The binder covers a mostly helical surface of a BolA family transcriptional regulator, along with neighbouring loops and a short stretch of strand. It is a nanobody, numbered sequentially along its chain rather than by an antibody scheme. However plausible they look, the structures and binding effects described here are all computed, not measured.

Target sequence: MRKRPLDAETIRKLIESGLPEARVDVQGEDGVHFEATVVSPAFVGKAPLARHRMVYATLGELMGGAIHALQLKTLTPDEA

Starting binder: QVQLQESGGGLVQPGGSLRLSCAASGFTFSSYDMSWVRQAPEKGLEWVSTIMSIGTKKYYKDSVKGRFTVSRDNAKNTLYLQMNSLKPEDAAQYYCARLDPNNYGDDELSIDLRGQGTQVTVSS

Computed backbone of the complex, before any changes:
Amino acid sequence: MRKRPLDAETIRKLIESGLPEARVDVQGEDGVHFEATVVSPAFVGKAPLARHRMVYATLGELMGGAIHALQLKTLTPDEA
Amino acid sequence: QVQLQESGGGLVQPGGSLRLSCAASGFTFSSYDMSWVRQAPEKGLEWVSTIMSIGTKKYYKDSVKGRFTVSRDNAKNTLYLQMNSLKPEDAAQYYCARLDPNNYGDDELSIDLRGQGTQVTVSS
């Protein structure tokens, strides 16, 4: 299992699992640098830091380990 | 005893530098996102910087970005704030803060523990 590098689909599924109302798109063809766009009604009324903490919590120990670089766009449905 | 203890404040001239430290005890420091917040006499509590528990993601208030650097040493249970190019508006009591892991709040101030603070004074 650990022979395969972490991929964008796995990241997307983890975010969706932890934020079930979110619409998630993850790009990262090199398997090292990822960009996630997360659209969720749960972000309404929340500052960017709070939104980022919500997304990072879905990834647990993978942040700082297998996920080397992740850039986030966090949007409410109205902002999308 | 769960505790945060700040140190390293002092008096500096505009343009000077200070390095603040915060010693954590009584909890698993490496599991928490940590912030620096500050309070000037006629202002409410103001967020300055956050560093995530894993140490690779750092966030700054716009007015301090490029001048302040937050860091942590999880082996020493210590949070740091390097403050360069200090301005009079940076003068405040600076607090080390542990962010609530179960309540993200609406803003940058979802704090469940803070220390007594350390005073930073900037005078020309």

On the target's helical surface, R53 forms a salt bridge with binder D33, hydrogen bonds to the backbone of binder D100, and lies against binder M52, L99 and Y104. Target L49 is surrounded by binder W47, T50, Y59 and E108. The binder's CDR2 also covers target H52, Y56 and M63, while its CDR3 reaches target K46 and A47. Each candidate is made from the running best and compared with it, beginning with this design.

Is the candidate with L to D at position 99 predicted to be a stronger or weaker binder than the running best?

Result: Weaker. Binder L99, in CDR3, rests against target R53, and the aspartate version cannot be placed reliably. An acid beside an arginine may look attractive, but this position probably needs nonpolar contact with the arginine's long side chain.

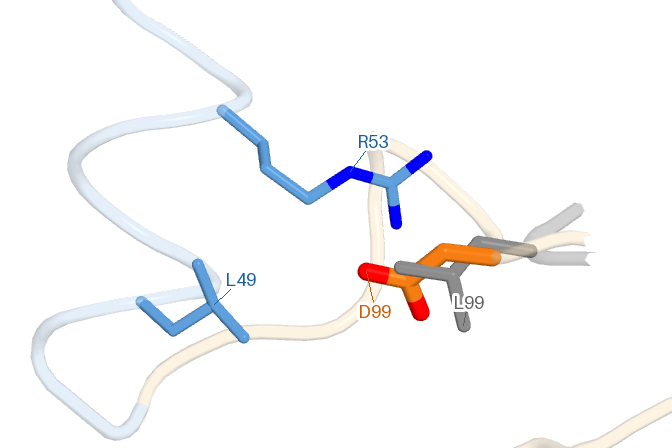
L to D at position 99, overlaid on the earlier pose near target L49 and R53, with the old side chain gray, the new one orange and target residues blue. Each close-up shows one of several predicted models, with close polar atoms joined by dashes; the text goes by what most predictions agree on, which may be fewer bonds.

Does K to A at position 57 strengthen predicted binding?

Result: No, it stays about the same, and the change is not kept. Binder K57, in CDR2, lies against target Y56 and hydrogen bonds to the backbone of target L70. Alanine keeps only the Y56 contact, and backbone bonds from binder G105 and D106 to target K46 and A47 also disappear. The contacts do not explain why these losses cost so little.

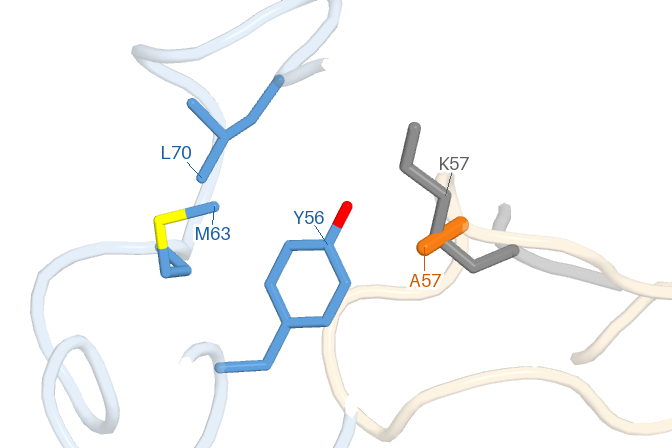
K to A at position 57, with target Y56, M63 and L70.

Should a candidate with L to R at position 99 and D to N at position 106 bind worse than the running best?

Result: Yes, it is predicted to bind worse. No dependable pose emerges. Arginine would bring a positive charge near target R53, and asparagine would remove the charge behind binder D106's salt bridge with target K46. Either or both could be responsible.

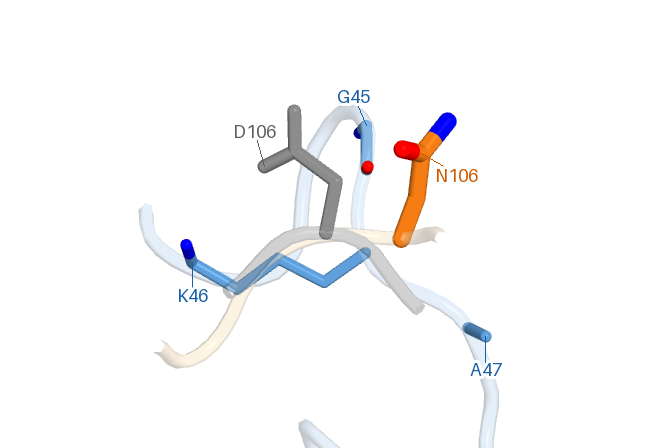
D to N at position 106, with target G45, K46 and A47.

Is there any binding benefit from K to T at position 58 together with L to D at position 99?

Result: None, the pair is a predicted liability. Binder K58, in CDR2, has no consistent target contact, and the candidate's placement is uncertain. Aspartate at 99 ranks worse alone too, and threonine does not rescue it.

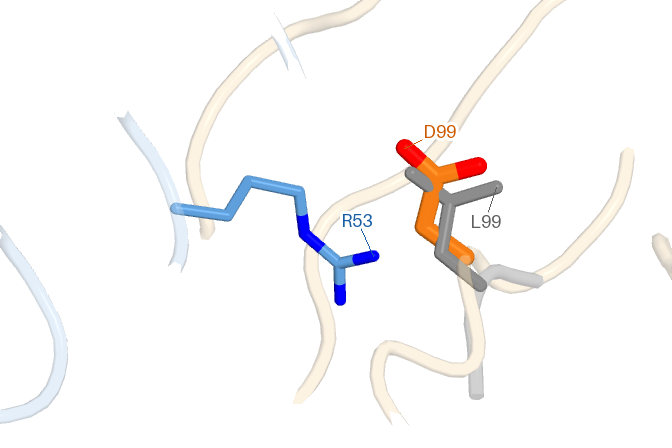
L to D at position 99, overlaid on the earlier pose beside target R53.

Does D to R at position 33 make a stronger or weaker binder?

Result: A weaker one, by prediction. Binder D33, in CDR1, touches target R53 and pairs with its charge. Arginine would turn that attraction into repulsion, a likely explanation, though there is no trustworthy pose to confirm it.

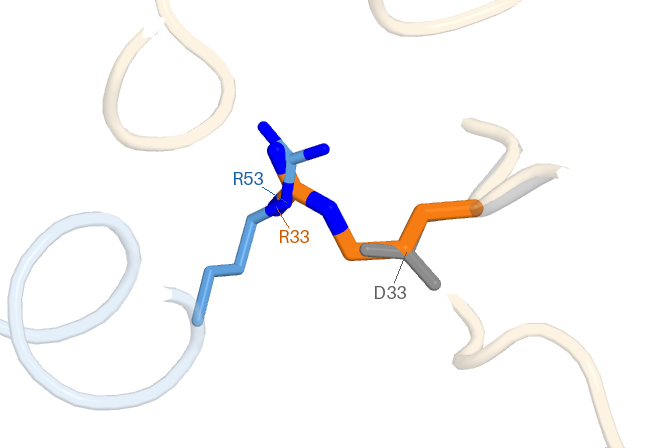
D to R at position 33, overlaid on the earlier pose beside target R53.

Does M to D at position 52 strengthen binding to the target?

Result: No, computed binding gets weaker. Binder M52, in CDR2, lays a flexible, nonpolar chain against target R53 and Y56. The new contacts are unresolved, but a short, charged aspartate probably covers less of that surface and is costly to bury.

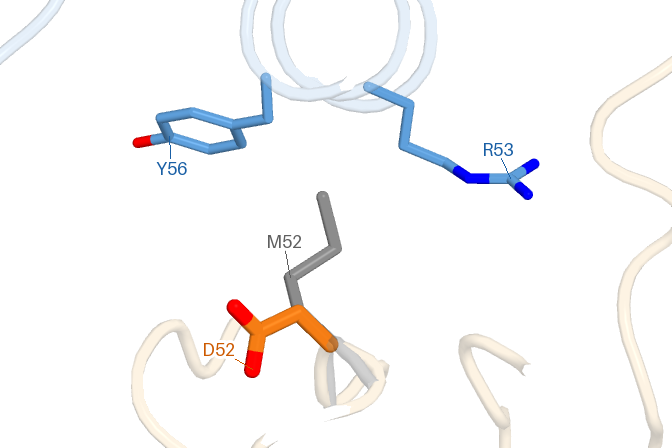
M to D at position 52, overlaid on the earlier pose beside target R53 and Y56.

In deciding what to keep, should we expect worse binding from I to V at position 54 with T to N at position 56?

Result: No, expected binding is about the same, so the running best stands. Valine retains isoleucine's contact with target M63. Binder T56 has no lasting contact, and asparagine there only grazes target G64, so this part of CDR2 appears to gain or lose little.

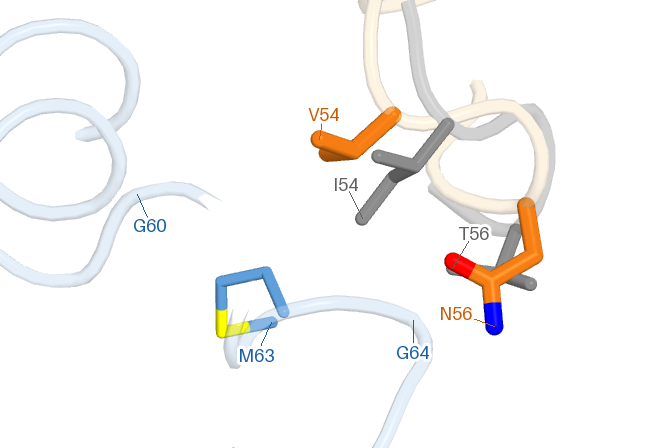
I to V at position 54 and T to N at position 56, with target G60, M63 and G64.

Any binding benefit from L to V at position 99?

Result: No predicted benefit and no harm, and leucine stays. Valine may preserve enough nonpolar character to stand in for leucine against target R53, but its pose is too uncertain to show this.

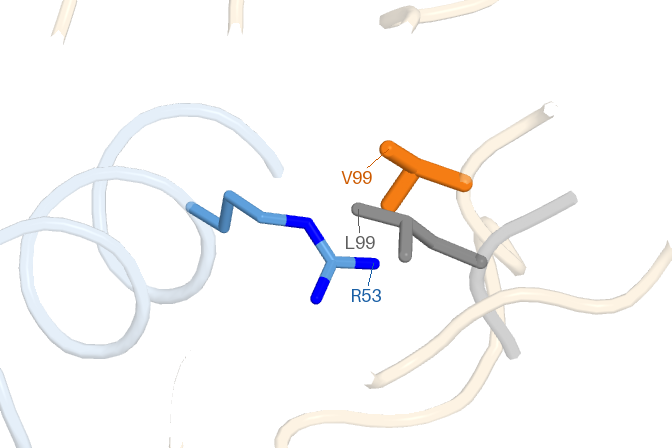
L to V at position 99, with target R53.

Is the candidate with N to D at position 103 a stronger or weaker binder than the running best?

Result: Neither, it is predicted to be about on par and is not kept. Both residues at this CDR3 position only brush target R53. The added negative charge is presumably too loosely engaged to help.

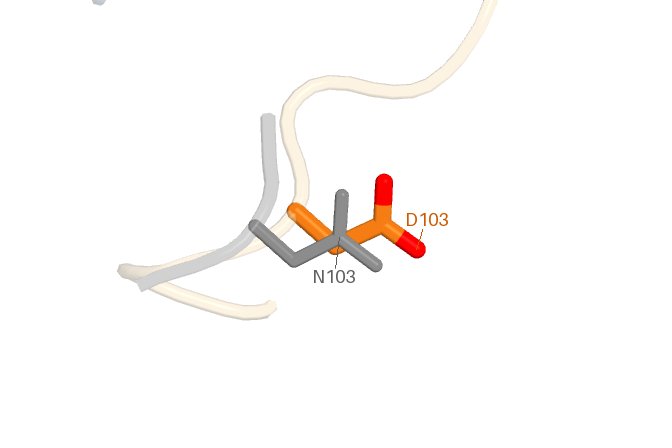
N to D at position 103, with no target residue close enough to be drawn.

Does T to I at position 50 strengthen binding?

Result: No, modelled binding weakens. Binder T50, in CDR2, sits against target L49, and the isoleucine candidate has no reliable pose. Isoleucine suits a leucine partner chemically, so its extra bulk or the loss of threonine's hydroxyl may be the problem.

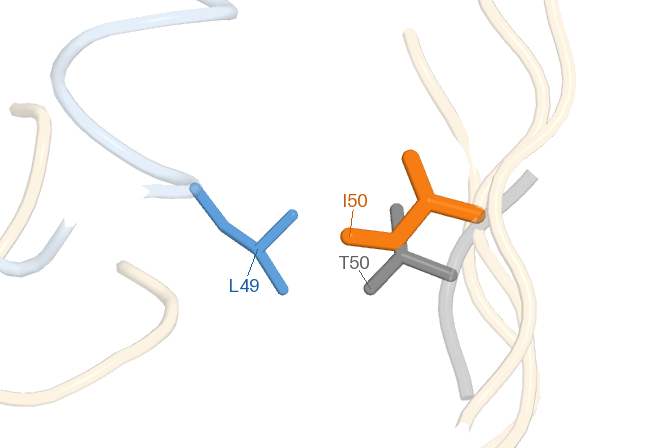
T to I at position 50, with target L49.

Should the candidate with G to W at position 105 bind worse than the running best?

Result: Yes, the prediction is worse. Binder G105 hydrogen bonds through its backbone to target K46. Tryptophan leaves the binding geometry in doubt, and its large ring system may crowd the target or reshape CDR3.

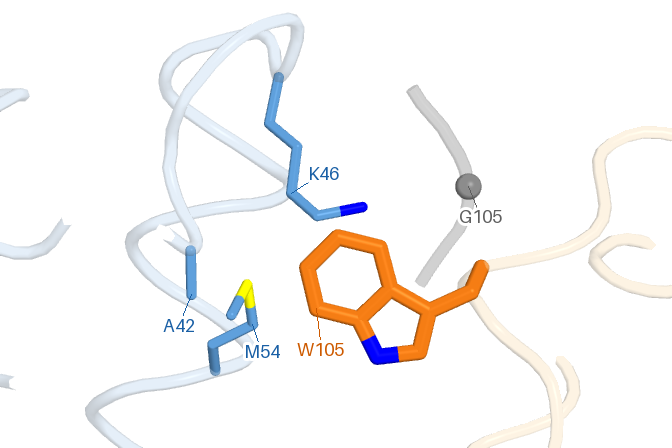
G to W at position 105, overlaid on the earlier pose near target A42, K46 and M54.

Does L to I at position 99 bring any binding benefit?

Result: None, it is a predicted liability. Whether isoleucine keeps leucine's contact with target R53 cannot be established. Being nonpolar is evidently not enough, and branching near the backbone cannot be the whole problem, since valine is tolerated. Exact shape may matter.

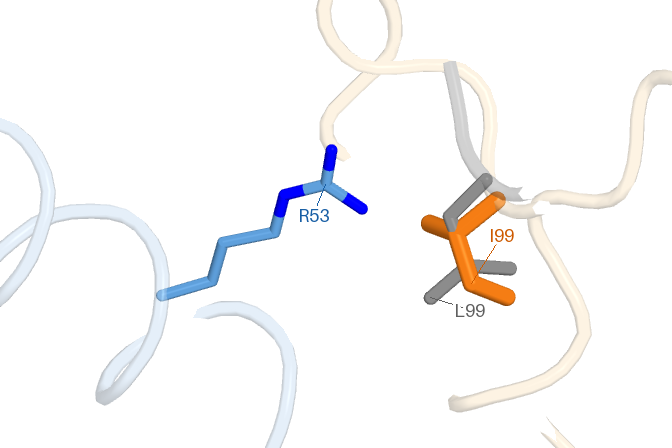
L to I at position 99, with target R53.

With I to F at position 54 and Y to F at position 104, is the binder stronger or weaker than the running best?

Result: Far stronger by prediction, and this candidate becomes the running best. Where binder I54 meets target M63, F54 reaches target Y56 as well. Binder F104 keeps tyrosine's contacts with target R53 and M54 and adds target A57. A broad ring at 54 plausibly covers more nonpolar surface, while losing the hydroxyl at 104 may let that ring settle closer to the helix. The changes come together, so neither can be given the credit alone.

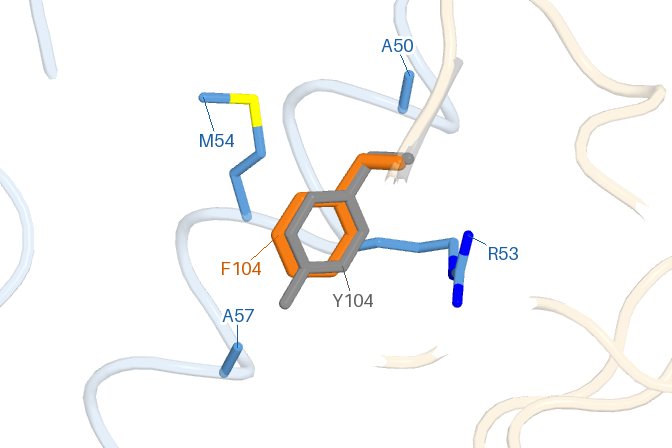
Y to F at position 104, with target A50, R53, M54 and A57.

Does S to Q at position 110 strengthen binding?

Result: No, predicted binding stays about the same, and serine remains. Binder S110, in CDR3, makes only glancing contact with target R53, and glutamine does no more despite its longer reach.

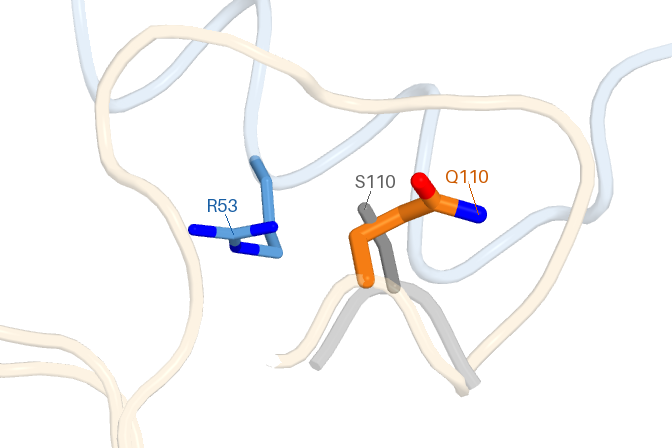
S to Q at position 110, with target R53.

Should we expect D to W at position 100 to make binding worse?

Result: Yes, it is expected to be far worse. Binder D100, in CDR3, bonds to target R53 through its backbone, and the tryptophan candidate finds no convincing placement. A backbone contact does not make the side chain dispensable: added bulk or lost charge could disturb the loop that presents it.

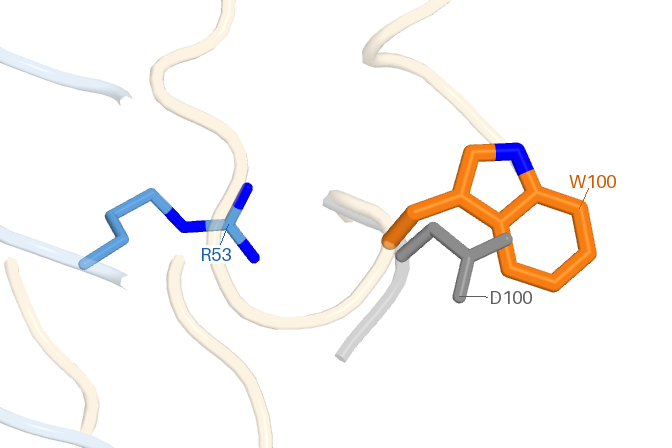
D to W at position 100, overlaid on the earlier pose beside target R53.

Any binding benefit from D to E at position 100?

Result: None, it is a computed liability. Glutamate preserves both the charge and the backbone bond to target R53, but binder F104 loses its contact with target A57. This suggests that aspartate's short length helps hold CDR3 in shape, which would also fit the tryptophan result.

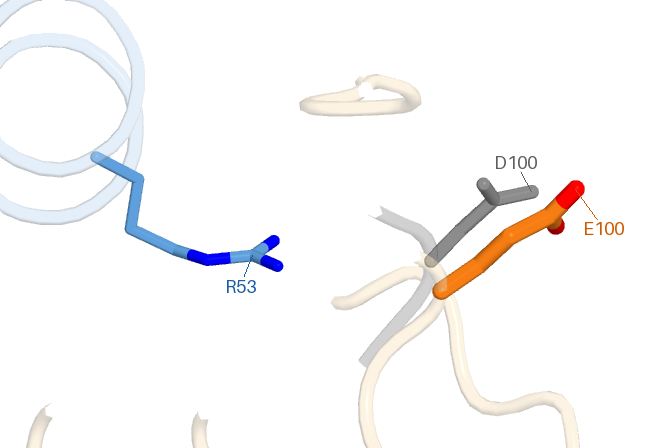
D to E at position 100, with target R53.

Does F to L at position 54 give a stronger or weaker binder than the running best?

Result: A far weaker one, by prediction. Binder F54 spans target Y56 and M63, whereas the leucine candidate cannot be positioned with confidence. This change isolates position 54 and shows that phenylalanine matters in this design, probably because its flat ring offers a reach that smaller aliphatic chains lack.

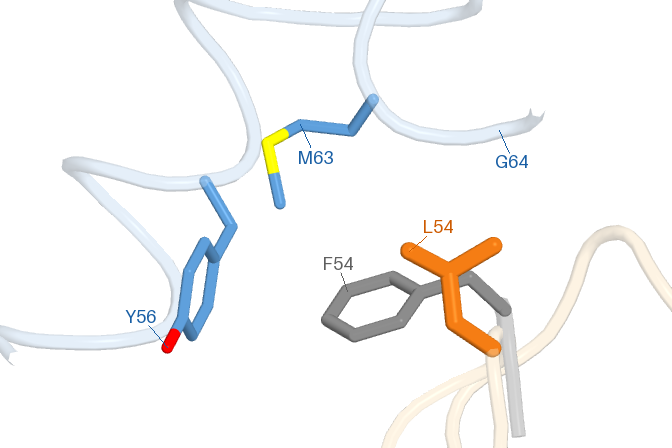
F to L at position 54, with target Y56, M63 and G64.

Does D to H at position 107 strengthen binding to the target?

Result: Yes, it strengthens predicted binding and joins the running best. Binder D107, in CDR3, lightly touches target A47 and A50, while histidine lightly touches target A47 and L49. Removing a negative charge near these nonpolar residues may help, but such faint contacts do not establish the cause.

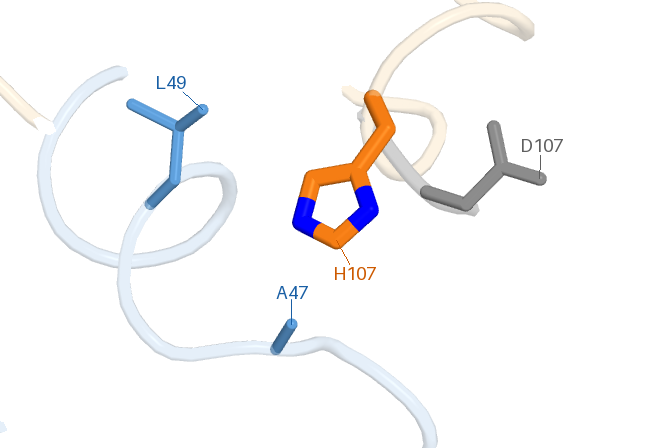
D to H at position 107, with the old binder overlaid on the new pose near target A47 and L49.

Should the candidate with G to A at position 105 bind worse than the running best?

Result: No, it is predicted to bind better and becomes the running best. In the design it replaces, binder G105 only skims target K46 and A50, and alanine does the same, so the contacts do not explain the gain. A methyl group may steady the loop without the crowding that tryptophan could cause.

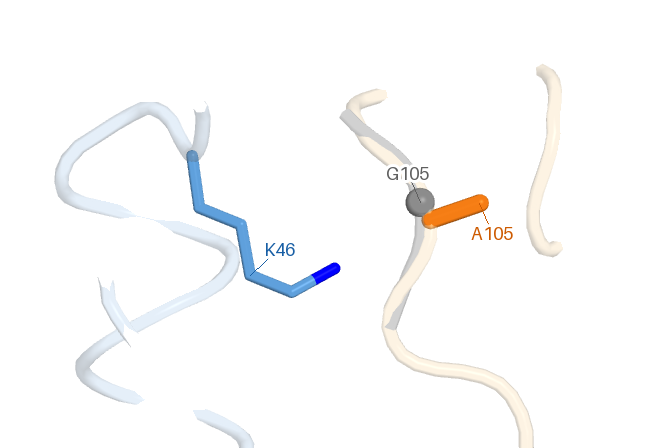
G to A at position 105, with target K46.

The best design overall carries I to F at position 54, Y to F at position 104, G to A at position 105 and D to H at position 107. It is predicted to bind far better than the start, and its interface is modelled with confidence.

Final binder: QVQLQESGGGLVQPGGSLRLSCAASGFTFSSYDMSWVRQAPEKGLEWVSTIMSFGTKKYYKDSVKGRFTVSRDNAKNTLYLQMNSLKPEDAAQYYCARLDPNNFADHELSIDLRGQGTQVTVSS

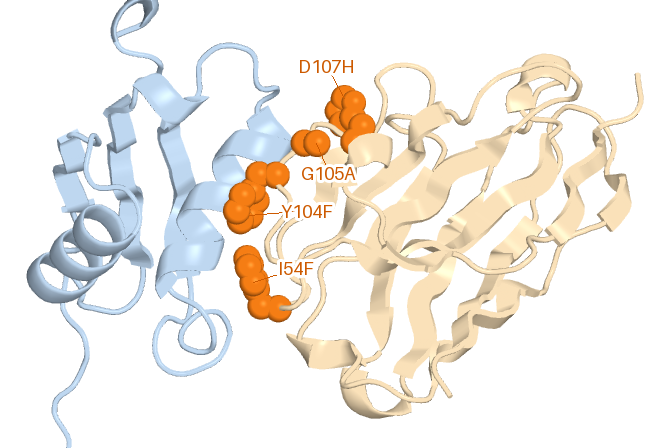
The whole final complex, with the target pale blue, the binder pale orange and side chains that differ from the start as orange spheres.

The predictions favor a binder that surrounds target R53 with both charge and nonpolar contact. In the final model, binder D33 supplies the salt bridge, M52, L99 and F104 lie against the arginine, and S110 and the backbones of D100 and N103 hydrogen bond to it. The preferred side chains are an acid at 33, methionine at 52, leucine at 99 (with valine tolerated) and a short aspartate at 100.

Around that centre, they favor rings on nonpolar surface. Binder F54 covers target Y56 and M63, and binder F104 covers target M54 and A57, though its separate benefit is untested. Binder W47, T50 and Y59 enclose target L49, with Y59 also bonding to target H52. Near target K46 and A47, which binder D106 contacts, a small alanine at 105 and histidine at 107 are preferred. Binder positions 57, 103 and 110 tolerate the changes tried.

The predictions argue against arginine at binder position 33, aspartate at 52, charge or isoleucine at 99, isoleucine at 50, leucine in place of the ring at 54, larger side chains at 100 and tryptophan at 105. Being near target R53 is not enough to make an acid useful, and each side chain appears to need the right size and shape as well as the right charge.